Scientist: The starting design is an 86-residue minibinder against a LysR substrate-binding domain-containing protein from Actinomycetes. How does it sit?

Target: MRLVHLLDDPYRAVLPKGHRLAVKRVLDLADLAGEPWVGSERPGPCLDAVLDGCAAAGFTPAYVVESEDYATAQGFVAAGLGISLIPDLGLANRHSGVVVRRVRGPEPVRSIHAAVRETSLGRPALDGLLAALRNASAG

Starting binder: SDDEELKELAEELIEEGYAVILIPLGDDRVLIEGRDPELPNYVARALNDDVLKAFKEEYGVDLTITIDGDTLTVSSSDDDSIEFVV

Co-folded model of the target and the binder:
């Protein structure tokens, strides 16, 4: 089996409108260390990516509420319960009560892969499927 | 077999908290890993009606993609559907 990378999906900082950090175009992840956090990920690799990024920035988030749904997590942020990290793809329907900022130091990232048979690489239908999946990420 | 390897990989990824979509494509299967809410929307956007029509015309692959709320269903004339829930 071979893993084929399709796209990177970086996490974004999601802040309530009027938050003091909203004046920055790009946040250092450590800027969020003292904030109350709204959880956006269930236990698993996505949450691990967030927690590993925070640990590399020198802190562990203090979660005050958790949601498995990105729209609900944005609602909690908009209500002033805290800040969140949400993948860029999860912000297609951004709540009007939040602002979104890029993060550095580090930037937590998740990736989407396809798992394919090694012997199937180069078959026209498989190549066409992989190209279609990659083109969606470019658009 | 290769299908058993894909099934075992899918089971491992589900235990780790991934969402798994298995898309039948003739004798080939593709496993796409990622978190549930983004994965269905990503697949539905990538495999839109124009793309599915072209696949049928060019490769003989007849796929149907439907989304009902948070549930994505991928089906073909030759395979069981895979239901994907956020």
């Amino acid at each position: 089996m071979r893993l084929v990378h399709l796209l990177d999906d970086p996490y974004r900082a999601v802040l309530p409108k009027g938050h003091r950090l909203a004046v920055k175009r790009v946040l250092d992840l450590a800027d969020l260390a003292g904030e109350p956090w709204v959880g956006s990920e269930r236990p698993g690799p996505c949450l691990d990516a967030v927690l590993d990024g925070c640990a590399a920035a020198g802190f562990t988030p203090a979660y005050v509420v958790e949601s498995e749904d990105y729209a609900t997590a944005q609602g909690f942020v908009a209500a002033g319960l805290g800040i969140s990290l949400i993948p860029d793809l999860g912000l297609a329907n951004r709540h009007s009560g939040v602002v979104v900022r890029r993060v550095r130091g580090p930037e937590p990232v998740r990736s989407i892969h396809a798992a394919v048979r090694e012997t199937s690489l180069g078959r026209p239908a498989l190549d066409g499927l992989l190209a279609a999946l990659r083109n969606a990420s470019a658009g | 077999s290769d299908d058993e390897e894909l099934k075992e990989l899918a089971e491992e990824l589900i235990e780790e908290g991934y969402a798994v979509i298995l898309i039948p494509l003739g004798d080939d299967r593709v496993l796409i890993e990622g978190r549930d809410p983004e994965l269905p929307n990503y697949v539905a956007r990538a495999l839109n009606d124009d793309v599915l029509k072209a696949f049928k015309e060019e490769y003989g692959v007849d796929l149907t993609i439907t989304i009902d709320g948070d549930t994505l269903t991928v089906s073909s004339s030759d395979d069981d559907s895979i239901e994907f829930v956020v």

Colleague: Its second strand pairs with the target's strand through backbone hydrogen bonds, binder L31 to target A115 and binder E33 to target H113. Its second and third helices cover a largely nonpolar surface around target I112, L129 and L133, while binder D2 and D28 form salt bridges with target R117. Nothing here has been made or measured; every structure and outcome is computed.

Scientist: Do D3→E, I32→S and Y42→W together improve on the starting design's predicted affinity?

Colleague: No, predicted affinity is poorer, and the variant cannot be placed reliably. Binder D3 had no lasting contact, but strand residue I32 lay against target L6 and A114. Y42, in the second helix, touched target L7, I112, L133 and A136 and hydrogen-bonded to L133's backbone. Serine may give up nonpolar contact and tryptophan may crowd its site. The starting design remains the baseline.

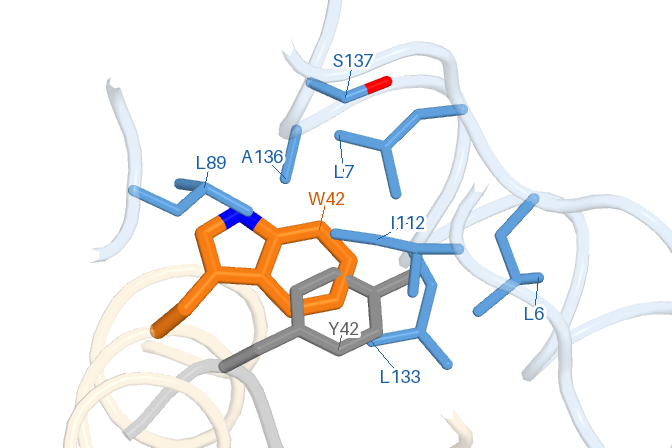
Y42→W near target L7, I112, L133 and A136, with the old side chain gray, the new one orange and target residues blue. The close-ups each come from a single predicted structure, whose polar contacts are dashed; the description keeps to bonds found in a majority of the models.

Scientist: Suppose R29→G and E33→V are introduced. Is binding predicted to drop?

Colleague: No, it's predicted to rise, and both are kept. Binder loop position 29 only grazes the target either way. V33 keeps the backbone bond to target H113, though glutamate's other contact with it goes. Binder E5 gains a salt bridge to target R117. Valine favors strands and may steady the pairing, but neither swap is isolated.

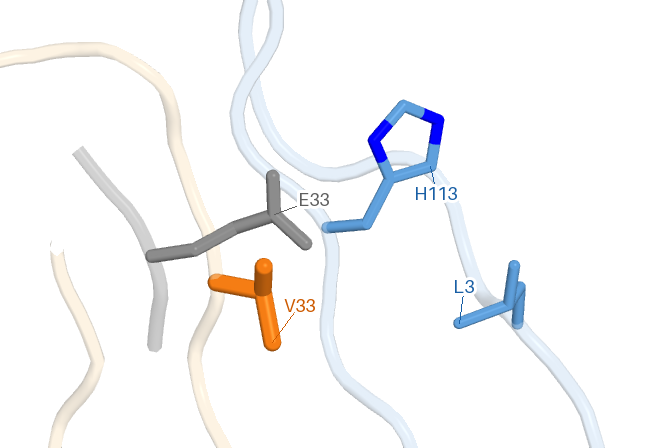
E33→V beside target L3 and H113.

Scientist: After F55→L, does binding go down?

Colleague: No, predicted binding goes up, and L55 joins the baseline. In the binder's third helix, phenylalanine touched target A125 and L129, whereas leucine touches only A125. Binder R45 gains a hydrogen bond to target A136's backbone, so the smaller side chain may let the helices settle better.

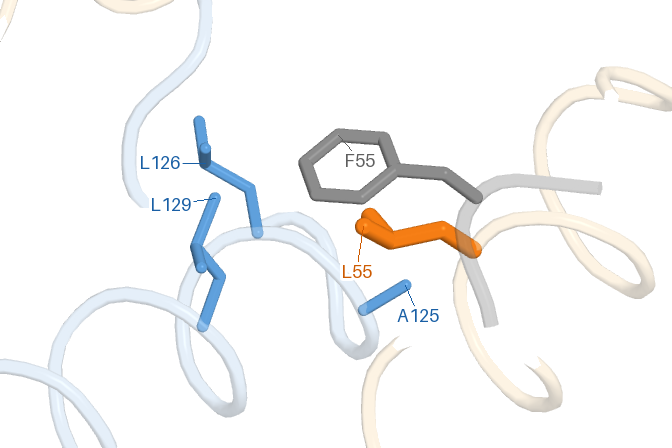
F55→L near target A125, L126 and L129.

Scientist: Are V51→Y and E58→Y likely to strengthen binding?

Colleague: No, they are expected to weaken it greatly, so neither stays. Both lie in the third helix. Binder V51 rested against target L129, and tyrosine adds backbone hydrogen bonds to target G128 and L129. But Y58 loses glutamate's contact and backbone bond with target A125, and binder L55 leaves A125 too. The bulky rings may disturb how this helix lies.

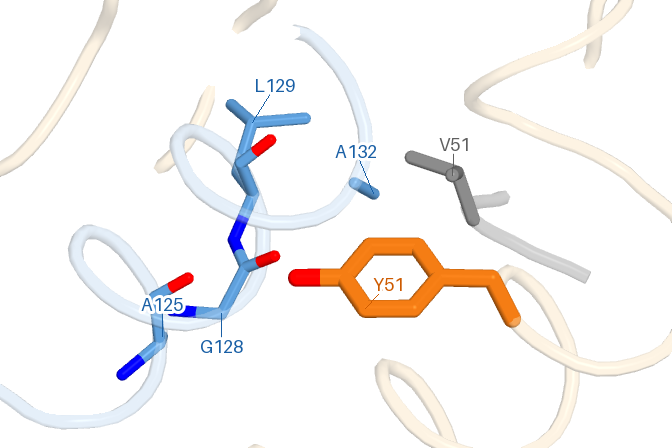
V51→Y near target A125, G128, L129 and A132.

Scientist: Would a variant with L25→F, Y42→F and Y59→D bind better or worse than the baseline?

Colleague: Worse, by prediction, so it is set aside. Binder loop residue F25 makes fuller contact with target A125, L126 and L129, and position 59, in the third helix, stays marginal. F42 keeps much of tyrosine's nonpolar contact but has no hydroxyl to bond with target L133's backbone. That loss may contribute, though the other swaps could too.

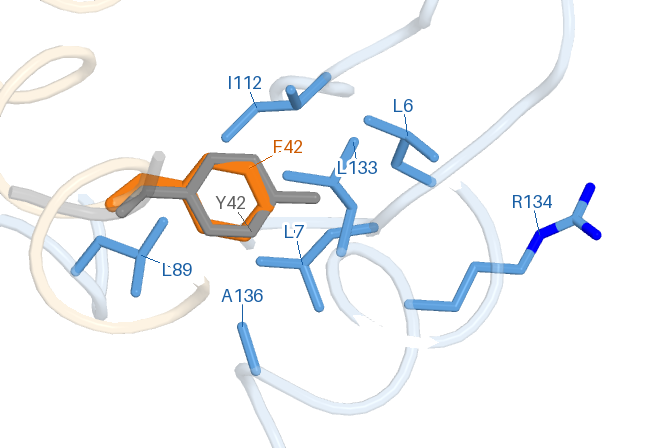
Y42→F among target L6, L7, I112, L133 and A136.

Scientist: Compare the L6→E, L55→I variant with the baseline. Which is modelled as binding more tightly?

Colleague: The baseline is. Binder E6, in the first helix, still touches target M1 and gains a salt bridge to target R117, but binder E5 loses its own, so one bridge merely replaces another. I55 only skims target A125. Isoleucine branches close to the backbone and may suit this helical spot less than leucine.

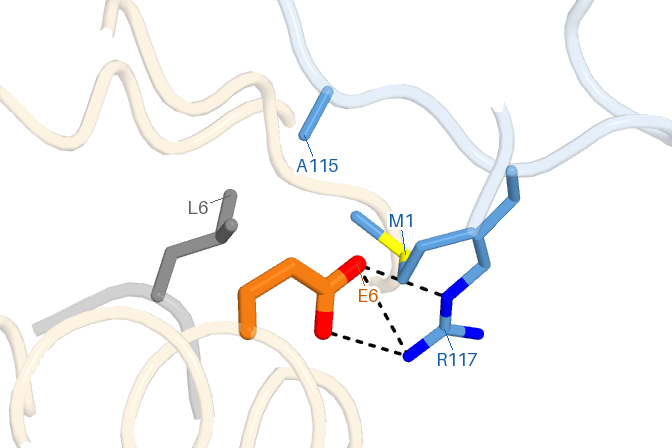
L6→E near target M1, A115 and R117.

Scientist: Do L31→R, R35→L and L47→F give better predicted affinity?

Colleague: No, far poorer, with no trustworthy placement, so the baseline stands. Binder L31 paired with target A115, loop residue R35 touched target P45 and C46 and bonded to R110, and loop residue L47 brushed target L129. Arginine at 31 would bring positive charge toward the target's R117 region, a possible cause but an unconfirmed one.

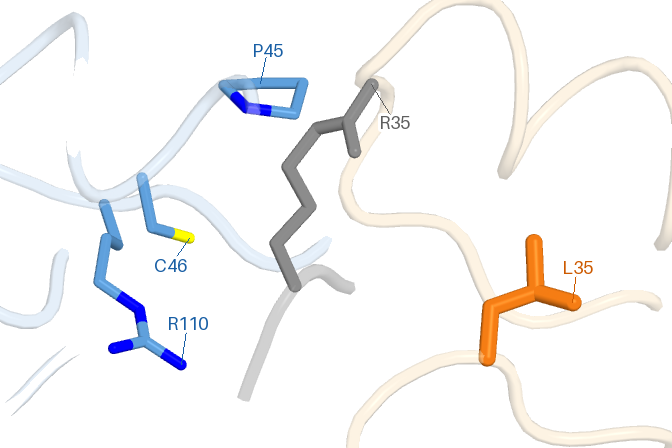
R35→L laid onto the earlier design's pose, near target P45, C46 and R110.

Scientist: Assume R35→Y, Y42→L and L47→F instead. Is binding predicted to fall?

Colleague: No, it's predicted to rise, making this the baseline. Binder Y35 lies against target P45, C46 and R110, and binder E38 gains a salt bridge to R110, perhaps helped by removing a nearby positive charge. L42 retains target I112 and A136 but loses L7 and the bond to L133, while F47 reaches target L129 and L133.

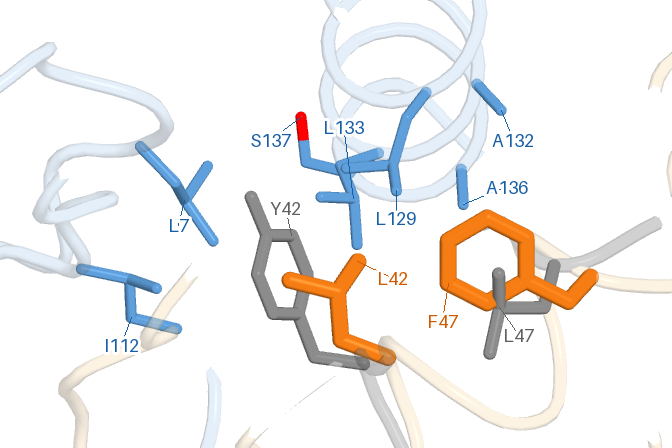
Y42→L and L47→F near target L7, I112, L129, L133 and A136.

Scientist: With L42→Y and F47→L, does binding go down?

Colleague: No, predicted binding goes up again, and both reversions are kept. Binder Y42 regains target L7 and the backbone bond to L133, while L47 returns to brushing target L129. This design differs from the F55→L baseline only by R35→Y, so that swap is beneficial by itself, plausibly because an uncharged ring suits target P45 and C46.

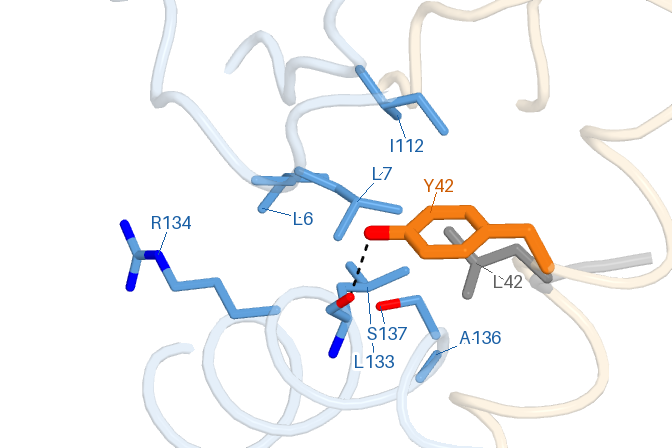
L42→Y among target L7, I112, L133 and A136.

Scientist: Are S1→D, D28→H and G34→F likely to tighten binding?

Colleague: No, a large loss is predicted, and they are discarded. Binder D1 gives up a faint contact with target R117. Loop residue H28 keeps the hydrogen bond to target S120 but loses aspartate's salt bridge to R123. F34, just past the pairing strand, gains contact with target I112, yet binder E38 loses target L89 and R110. Lost charge pairing and a crowded loop are both plausible causes.

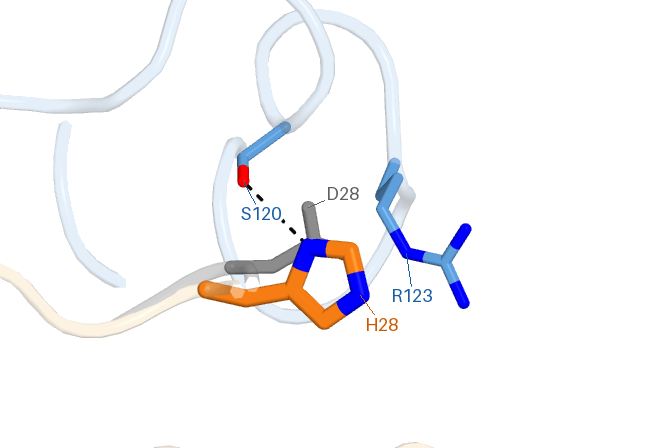
D28→H beside target S120 and R123.

Scientist: Would L9→F, Y42→A and R45→K bind better or worse?

Colleague: Much worse in the prediction, so the baseline holds. Binder F9, in the first helix, and K45, in the second, make closer contact with target A115 and A136 respectively. Alanine at 42, however, is too short to reach target L7 and I112 and loses the bond to L133. Emptying that site is the likeliest explanation, though it isn't isolated.

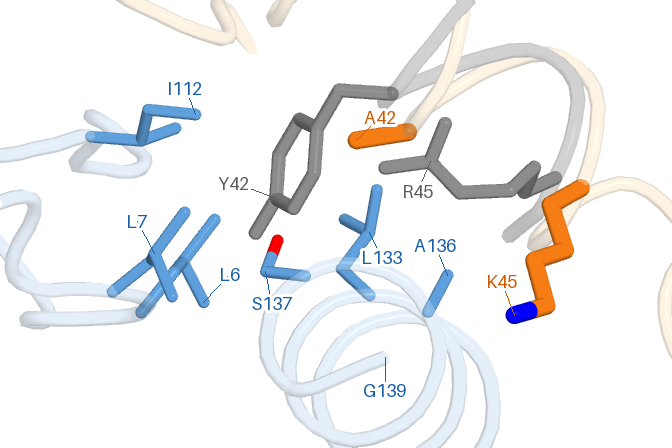
Y42→A and R45→K near target L7, I112, L133, A136 and S137.

Scientist: Which is expected to bind more tightly, the baseline or D27→S, R45→L and E58→D?

Colleague: The baseline, by a wide margin; the variant's position is uncertain. Binder loop residue D27 made a backbone hydrogen bond with target R117, and R45 was peripheral. E58 formed a salt bridge to target R123 and bonded to A125's backbone. The shorter aspartate might not reach both.

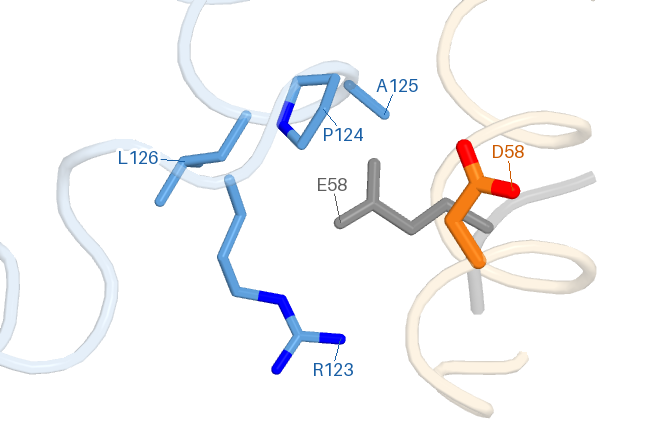
E58→D laid onto the earlier design's pose, near target R123, P124 and A125.

Scientist: Do V33→F and R45→L raise predicted affinity?

Colleague: No, it is far poorer, without a dependable bound structure, and both are rejected. Binder V33 paired with target H113, where a large ring could interfere. R45 only skirted target A136 and S137, but both variants with leucine there fare badly, so that swap is suspect too.

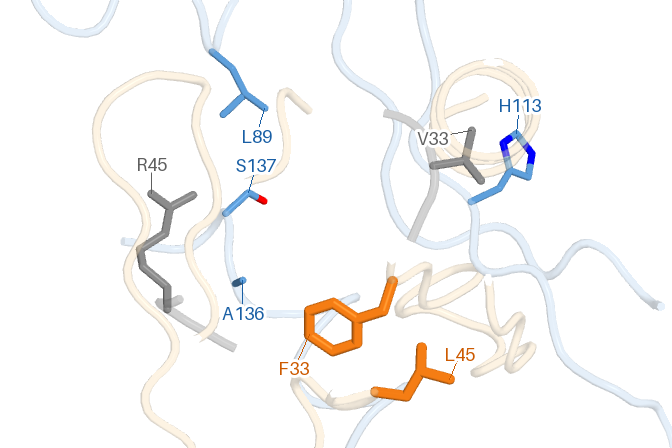
V33→F and R45→L laid onto the earlier design's pose, near target H113, A136 and S137.

Scientist: Suppose G17→F is the only swap. Is binding predicted to drop?

Colleague: Yes, steeply, and no clear binding position emerges, so glycine stays. This binder loop residue scarcely meets target P45, and contacts alone don't explain the loss. There may be no room for a ring, or the loop may need a backbone shape that glycine allows.

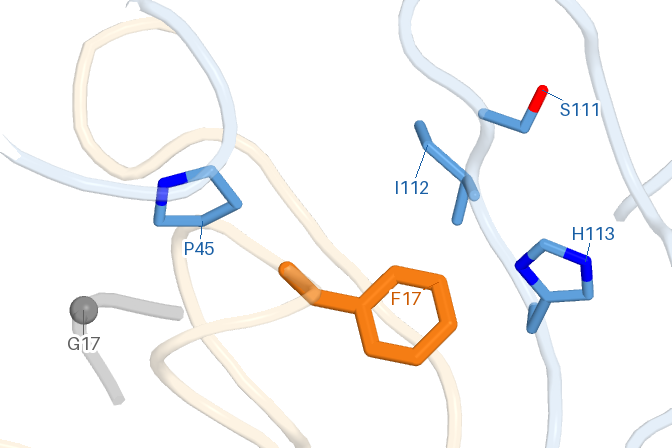
G17→F laid onto the earlier design's pose, near target P45, S111, I112 and H113.

Scientist: After E5→V, L31→K and I32→M, does binding go down?

Colleague: Yes, predicted binding falls sharply and the docking is unresolved, so none is kept. Binder E5 touched target M1 and bridged to R117, which valine cannot do by charge. L31 paired with target A115, and I32 met target L6 and L133. Lysine and the more flexible methionine might unsettle this strand.

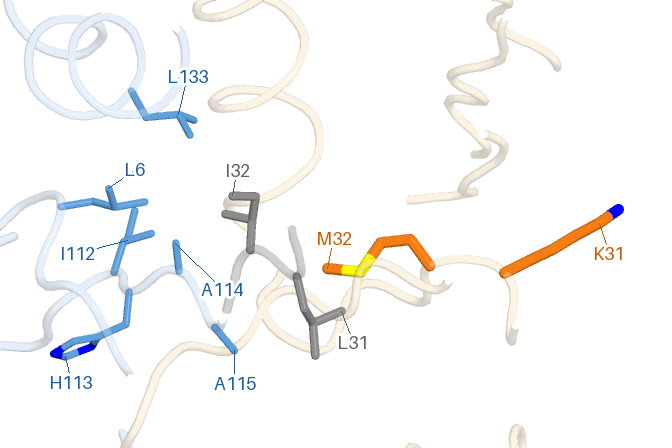
I32→M and L31→K laid onto the earlier design's pose, near target L6, A115 and L133.

Scientist: Are Y35→V and Y59→N likely to strengthen binding?

Colleague: No, they are predicted to weaken it considerably, and the binder shifts. Binder V35 retains target C46 and R110 but loses P45, S111 and tyrosine's bond to S111's backbone. N59 trades contact with target R123 for G128 and a backbone bond to P124. Valine seems too small to replace the ring, though either swap could cause the shift.

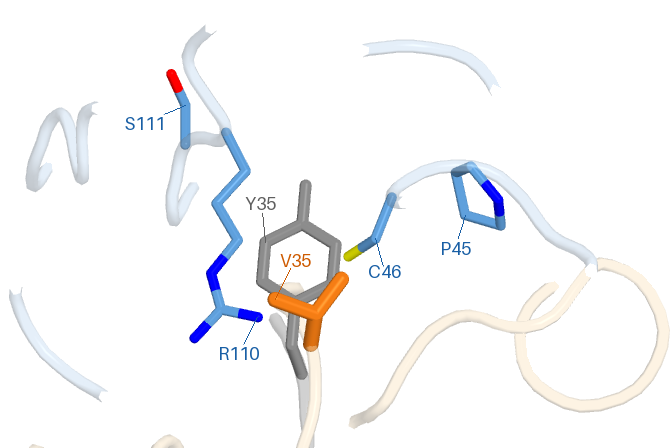
Y35→V near target P45, C46, R110 and S111.

Scientist: Which design comes out best, and what does this target want?

Colleague: The one from the L42→Y, F47→L trial. It carries R29→G, E33→V, R35→Y and F55→L, has a confidently modelled interface, and is predicted to bind far better than the starting design.

Final binder: SDDEELKELAEELIEEGYAVILIPLGDDGVLIVGYDPELPNYVARALNDDVLKALKEEYGVDLTITIDGDTLTVSSSDDDSIEFVV

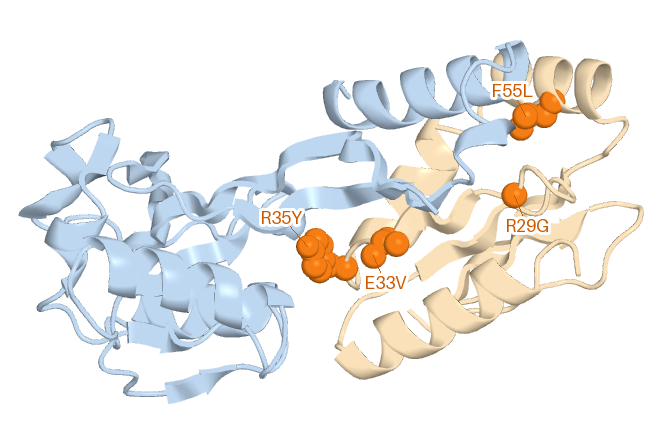
The final complex, with the target pale blue, the binder pale orange and side chains that differ from the start as orange spheres.

Colleague: The predictions favor a nonpolar binder strand, L31, I32 and V33, paired with target H113 to A115. They favor tyrosine at binder 35 against target P45 and C46, tyrosine at 42 between target L7, I112 and L133, and leucine at 55 beside target A125. Acidic binder residues E5, D28, E38 and E58 complement target R117, R123 and R110. Avoid phenylalanine at binder 17. On the weaker evidence of combined swaps, also avoid positive charge at 31, alanine at 42, leucine at 45, and added contacts that cost existing salt bridges or backbone bonds.